# Mutating a minibinder against an MTH865 family protein

The target is an MTH865 family protein from Halorubellus.

Target sequence: MPEDATKWSSVERDREAAERAVRQRLAVVLADVAFPVEDQLAVAAAVDAPHSQRVTVGDRRFTAMELAVRLEPYQDFPYESLDALVDDVVAGLREEELL

Starting minibinder sequence: NVALLGGAAGARARRREARDNLPYDAQIERLERLLSQWLSMLEKYYEKAGGEEREEIEELAEVIIPDYRRRISRLERLEAAA

Folding the sequences together gives this model.
């Protein structure tokens, strides 16, 4: 029996879907970042037009640069891999209650 | 090589602790450097931007500048009181 359906709310499913979408989008946006990456500005410099590229988080849209600025307190450079960086981005989004 | 990891929350706590242990002048210097670098990047994009893109850059500056100014001012007050 689908016990998962009785324990999952639509909010939880939406949150998980939003997280997957963010991870997929960030893989595209950050595709040209060379690892290890030493600081937030090195990330921004590798992103094409970070002031206008958009990342949708749930129902909200942010520029890549806006997220970088907002999430700076939640990051710990250097990062050795994209997965490590994106994990901290997602964790920061949860702390900000955007996810 | 300890396998015990605190996860994302543990990593954030360690980063916060390390940052809070820096002298105030080092924390201020870091924020001033970041602000200067963000503004330099925005100026480069602004110079080449069209009308709609310029508006987006102005909105970003309106987020970045007050945030960094408040954080720097707070640290300056703490340093003066120390």
């Amino acid at each position: 029996m689908p016990e998962d359906a009785t324990k999952w709310s639509s909010v939880e499913r939406d949150r998980e879907a939003a997280e997957r979408a963010v991870r997929q989008r960030l893989a595209v946006v950050l595709a040209d970042v060379a690892f290890p990456v030493e600081d937030q500005l090195a990330v921004a410099a590798a992103v094409d037009a970070p002031h206008s590229q958009r990342v949708t988080v749930g129902d909200r849209r942010f520029t890549a640069m806006e997220l970088a600025v907002r999430l700076e307190p939640y990051q710990d450079f250097p990062y050795e891999s994209l997965d490590a960086l994106v994990d901290d981005v997602v964790a920061g989004l949860r702390e900000e209650e955007l996810l | 090589n300890v396998a015990l990891l605190g996860g994302a929350a543990g990593a954030r706590a360690r980063r916060r602790e390390a940052r809070d242990n820096l002298p105030y002048d080092a924390q201020i210097e870091r924020l001033e450097r970041l602000l200067s670098q963000w503004l330099s990047m925005l100026e480069k994009y602004y110079e080449k931007a069209g009308g709609e893109e310029r508006e987006e850059i102005e909105e970003l500056a309106e987020v970045i500048i007050p945030d960094y100014r408040r954080r720097i001012s707070r640290l300056e007050r703490l340093e003066a009181a120390a």

All structures and effects on binding here are computed, not measured, and may be mistaken.

## p.Arg12Lys

Arg12, in the binder's first helix, has no stable contact with the target. Changed to lysine, it gives a candidate that scores level with the starting design, which remains the reference. The lysine forms a salt bridge with target Asp88, but the new pairing brings no evident benefit.

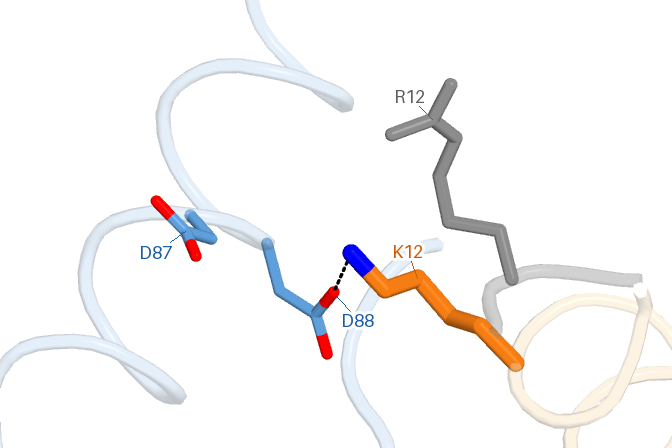
The p.Arg12Lys site near target Asp87 and Asp88, with the old binder overlaid on the new pose, the old side chain gray, the new one orange and target residues blue. Only one of the repeated predictions is pictured each time, with dashes for its possible hydrogen bonds; the text counts only contacts that most of the models share.

## p.Arg71His

In the third helix, histidine replaces an arginine that is salt-bridged to target Glu72. The candidate scores below the reference. His71 makes no lasting contact, although binder Val63 picks up target Glu66. Histidine is shorter and mostly uncharged, so it probably cannot stand in for arginine opposite this carboxylate.

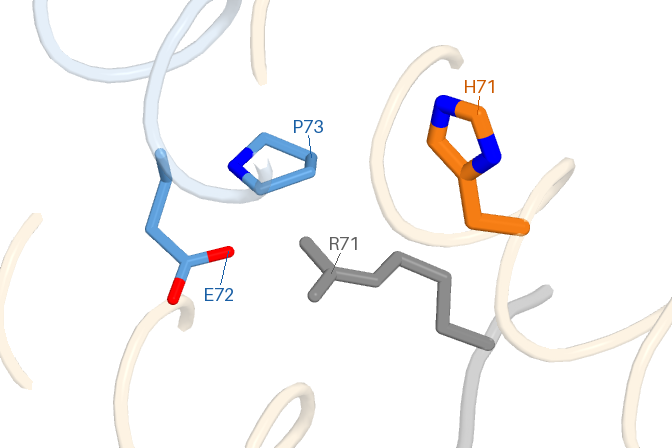
The p.Arg71His site with target Glu72 and Pro73.

## p.Arg15Lys

Binder Arg15, in the first helix, rests against Asp76 in a target loop. Lysine here scores about the same as the reference and is not adopted. It keeps both the charge and the contact, which may explain why so little changes.

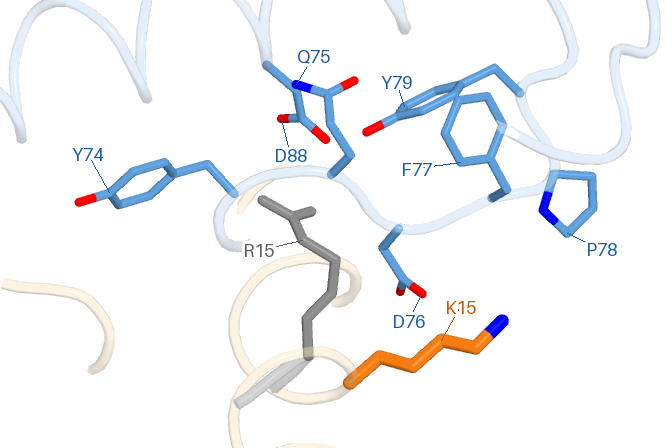
The p.Arg15Lys site with target Tyr74 through Tyr79 and Asp88.

## p.Pro66Asn

Pro66 lies within the binder's third helix, out of steady contact with the target. With asparagine in its place, the candidate scores above the reference and replaces it.

Asn66 does not engage the target either. Elsewhere, binder Met41 gains target Ala45 and binder Ile64 gains target Met65, while binder Glu53 stops packing against target His51 and binder Glu56 loses its salt bridge to target Arg54. Proline lacks the amide hydrogen needed for helical hydrogen bonding, so removing it may let the helix settle differently against the target.

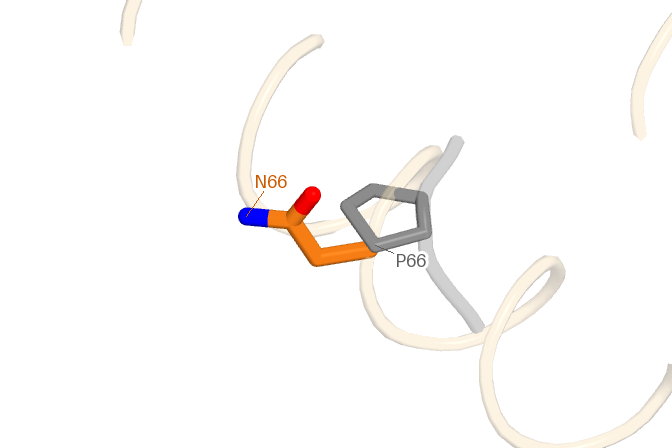
The p.Pro66Asn site, with no target residue near enough to draw.

## p.Leu34Phe

Leu34, in the binder's second helix, leans on target Glu72. The phenylalanine candidate scores above the reference, and the mutation is carried forward. The ring lies against target Gln40 and Leu41, and binder Asp67 now meets target Val69. The larger side chain probably finds a more suitable nonpolar partner in that leucine than the glutamate offered.

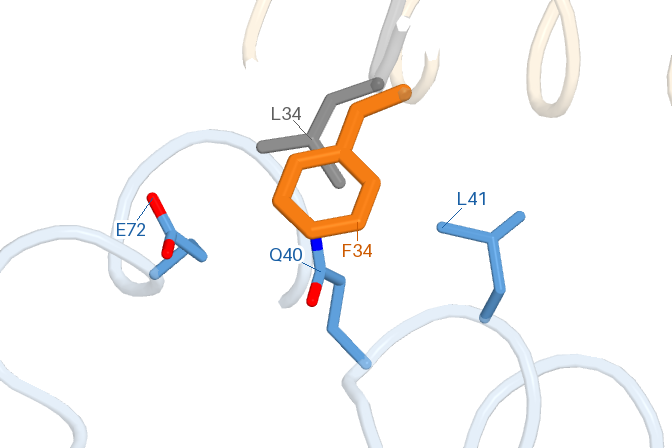
The p.Leu34Phe site with target Gln40, Leu41 and Glu72.

## p.Leu60Asn

From the third helix, binder Leu60 touches target His51, Met65 and Glu66. Asparagine at this position scores below the reference.

Asn60 hydrogen-bonds to target Thr63 and the His51 backbone, and the binder adds other polar contacts, including the restored salt bridge to target Arg54. However, both position 60 and binder Met41 lose target Met65. The new bonds apparently do not repay the lost hydrophobic packing, perhaps because polar groups must give up water to form them.

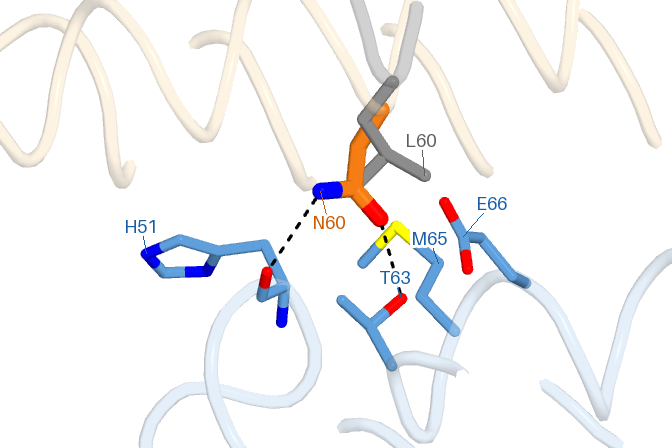
The p.Leu60Asn site with target His51, Thr63, Met65 and Glu66.

## p.Ile64Leu

A turn further along, binder Ile64 sits against target Met65 and Val69. Its isomer leucine scores below the reference. Both contacts survive, and binder Leu42 even gains target His51, so the contacts do not account for the drop. Moving the side chain's branch point may alter the fit.

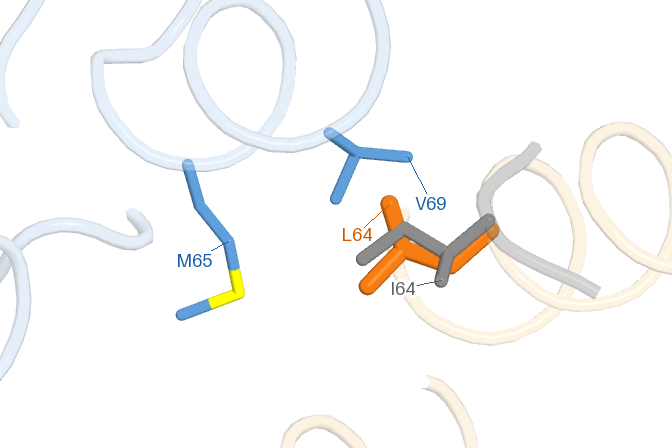
The p.Ile64Leu site with target Met65 and Val69.

## p.Gln37Tyr/p.Tyr45Glu/p.Tyr68Asp

Three binder positions change together. In the second helix, Gln37 touches target Leu41 and becomes tyrosine, while Tyr45 covers the target loop at Ala49, Pro50 and His51 and becomes glutamate. In the third, Tyr68 touches target Val69 and becomes aspartate. The candidate scores far below the reference.

Tyr37 adds target Ala44, but Glu45 retains only target His51 and Asp68 loses contact. Among other shifts, the salt bridges from binder Arg12 and Arg19 to target Asp88 and Glu72 disappear. Trading two aromatic rings for carboxylates beside an acidic target is a plausible cause, though no single mutation can be blamed.

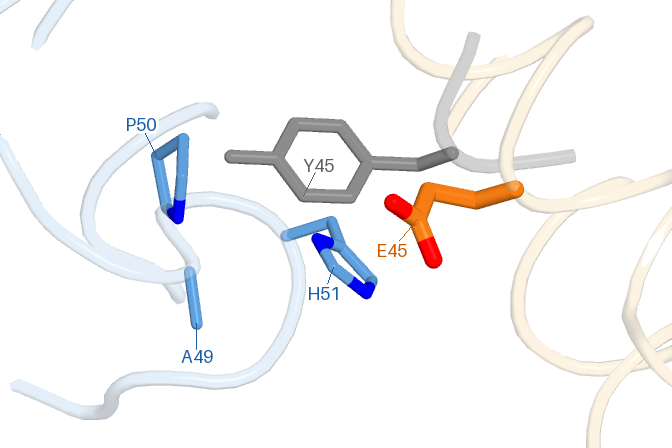
The p.Tyr45Glu site with target Ala49, Pro50 and His51.

## p.Asp67His

Binder Asp67, in the third helix, lies against target Val69. Histidine scores above the reference, and this candidate takes over. His67 keeps the packing and hydrogen-bonds to the valine's backbone in this model, while binder Arg71 slips off target Pro73. A largely neutral ring is probably a better neighbour for valine than a carboxylate is, especially with target glutamates nearby.

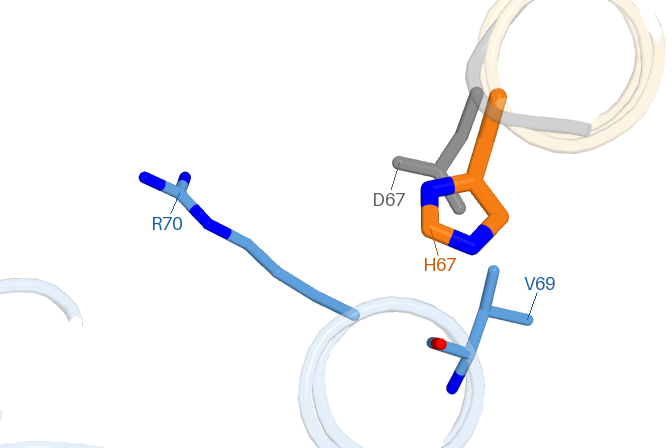
The p.Asp67His site with target Val69 and Arg70.

## p.Arg16Asn

Arg16, in the binder's first helix, packs against target Tyr74. The asparagine candidate scores on a par with the reference, which stands. The shorter side chain only grazes target Pro73, suggesting that the tyrosine contact contributes little.

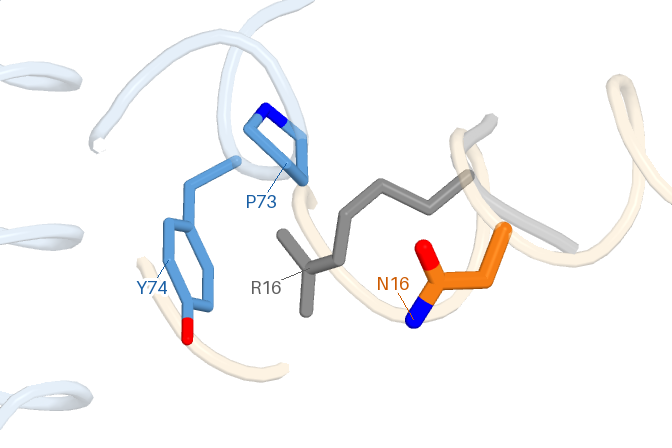
The p.Arg16Asn site with target Pro73 and Tyr74.

## p.Arg30Tyr

Binder Arg30 reaches from the second helix to form a salt bridge with target Glu72. With tyrosine there, the design scores below the reference. The ring hardly meets the glutamate and offers no countercharge. As with binder Arg71, losing an ion pair to Glu72 is the likely cost.

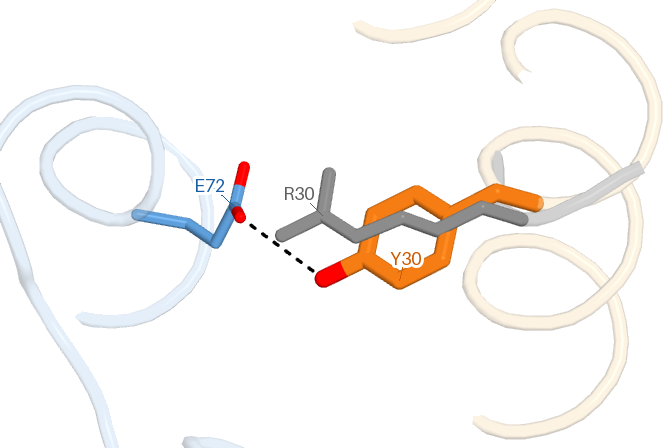
The p.Arg30Tyr site with target Glu72.

## p.Ala11Met/p.Arg15Ser/p.Val63Trp

This candidate puts methionine and serine into the first helix and tryptophan into the third. Of the outgoing binder residues, Ala11 and Val63 have no consistent target contact, and Arg15 just brushes target Asp76. The combination scores above the reference, and all three mutations are kept.

Met11 stays off the target and Ser15 remains marginal. Trp63 spreads across target Glu66, Val69 and Arg70, while binder Leu60 gives up Glu66. The surface covered by the indole is a tempting explanation, but the tryptophan is never tested alone.

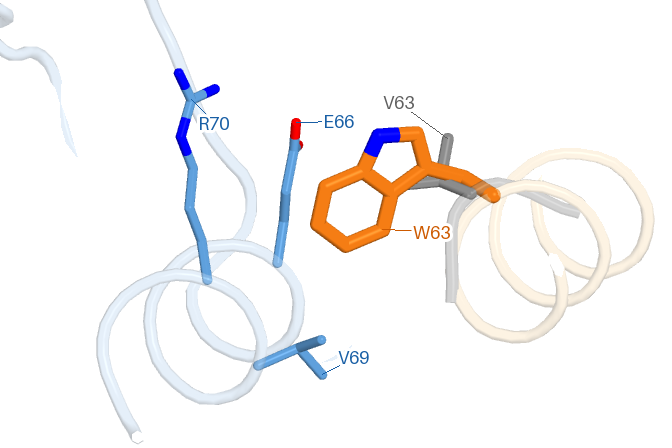
The p.Val63Trp site with target Glu66, Val69 and Arg70.

## p.Trp38Thr

Trp38, in the binder's second helix, spans two helical stretches of the target: Gln40, Leu41 and Ala44 on one side, and Met65, Ala68 and Val69 on the other. Threonine scores below the reference.

Thr38 reaches only target Met65, and binder Phe34 loses target Gln40. A new hydrogen bond from binder Tyr45 to the target's Ala49 backbone does not make up the difference. The small side chain presumably leaves this mostly nonpolar patch underfilled.

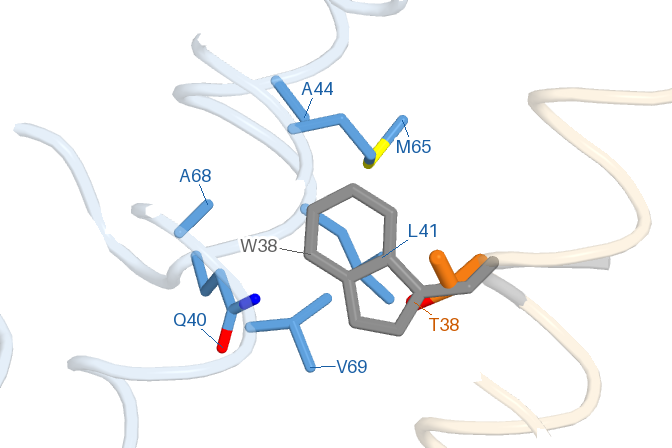
The p.Trp38Thr site with target Gln40, Leu41, Ala44, Met65, Ala68 and Val69.

## p.Arg69Lys

Binder Arg69 is a third-helix residue with no regular partner on the target. Exchanging it for lysine leaves the candidate scoring about even with the reference, so arginine stays. Lysine also finds no partner, though binder Arg16 gains target Asp76. Little effect is expected when charge is conserved outside the interface.

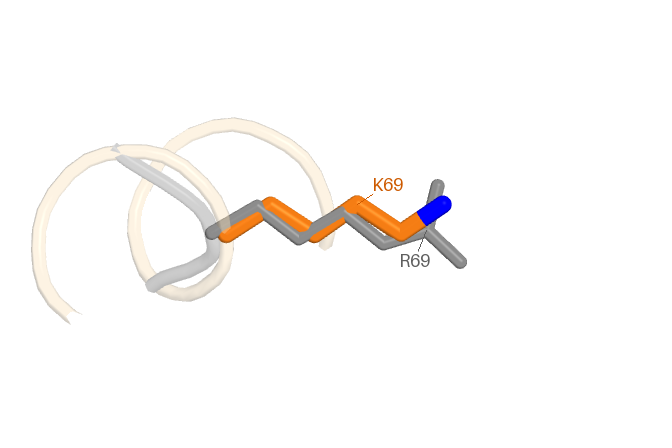
The p.Arg69Lys site, with no target residue within drawing distance.

## p.Arg12Ile

Back in the first helix, binder Arg12 has no persistent target contact in the current reference. Isoleucine scores much the same and is not retained. It makes no contact either, and together with the lysine result this suggests a tolerant position.

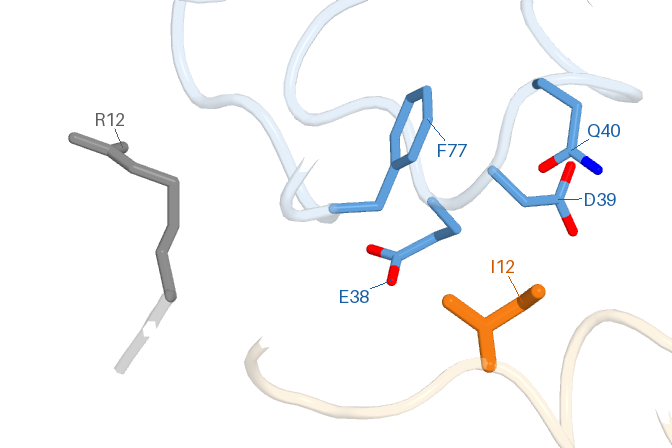
The p.Arg12Ile site with target Glu38, Asp39, Gln40 and Phe77, the old binder overlaid on the new pose.

## p.Tyr68Phe

Phenylalanine removes the hydroxyl from binder Tyr68, which rests on target Val69 from the third helix. The candidate scores level with the reference, which is unchanged. The ring still meets the valine, so the hydroxyl appears dispensable.

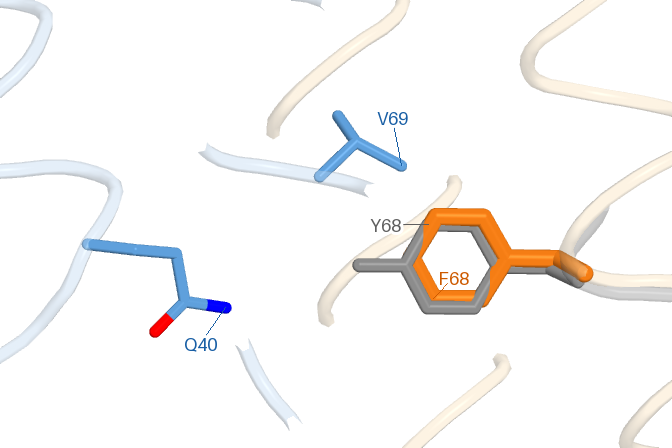
The p.Tyr68Phe site with target Gln40 and Val69.

## p.Ile64Thr

Binder Ile64, still against target Met65 and Val69, now becomes threonine. This scores about the same as the reference, and isoleucine remains.

Thr64 holds only target Met65. Binder Met41 moves from target Ala44 and Ala45 to Pro50, binder Leu42 gains target His51, and binder Trp63 loses target Arg70. Threonine shares isoleucine's beta branch and leucine does not, so shape may matter more here than hydrophobicity, although the two mutations are made on different references.

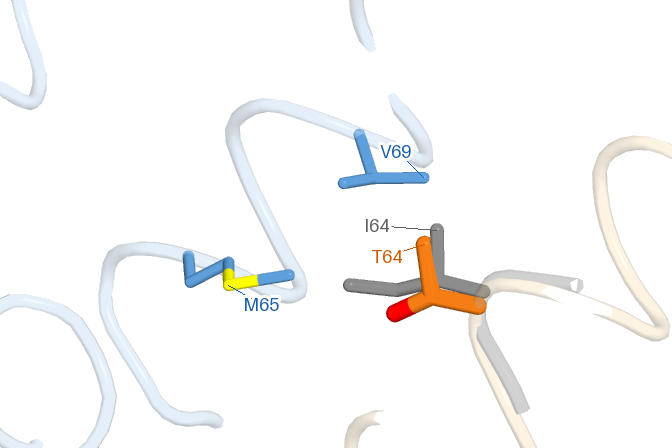
The p.Ile64Thr site with target Met65 and Val69.

## The resulting design and what the target wants

The best design carries p.Ala11Met/p.Arg15Ser/p.Leu34Phe/p.Val63Trp/p.Pro66Asn/p.Asp67His. It scores far above the starting design, and its interface is predicted with confidence.

Final sequence: NVALLGGAAGMRARSREARDNLPYDAQIERLERFLSQWLSMLEKYYEKAGGEEREEIEELAEWIINHYRRRISRLERLEAAA

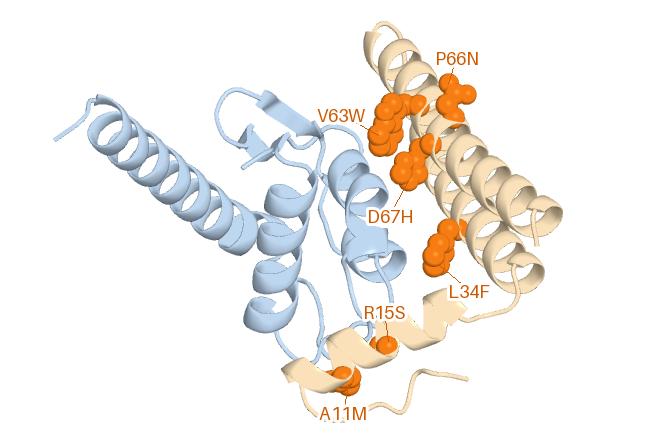
The whole final complex, with the target pale blue, the binder pale orange and side chains that differ from the start as orange spheres.

The predictions favor a broad aromatic and aliphatic face over the target's Leu41, Ala44, Met65 and Val69. On the binder, that means a bulky Trp38 at the centre, Phe34 beside it, and nonpolar Leu60 against target Met65, with a beta-branched residue at position 64. Binder His67 and an aromatic residue at 68 cover target Val69, while binder Tyr45 lies along the loop around target Pro50. Binder Trp63 extends this face, though the evidence for it, and for needing rings at 45 and 68, comes from combined mutations.

At the edge, the predictions favor keeping binder Arg30 and Arg71 paired with target Glu72, and within the third helix they prefer asparagine to proline at 66. Binder positions 12, 15, 16 and 69 tolerate the substitutions tried. The changes to avoid are shrinking the central tryptophan, removing either of those arginines, placing leucine at 64, exchanging the packing on target Met65 for hydrogen bonds and, probably, putting carboxylates on the binder's contact face.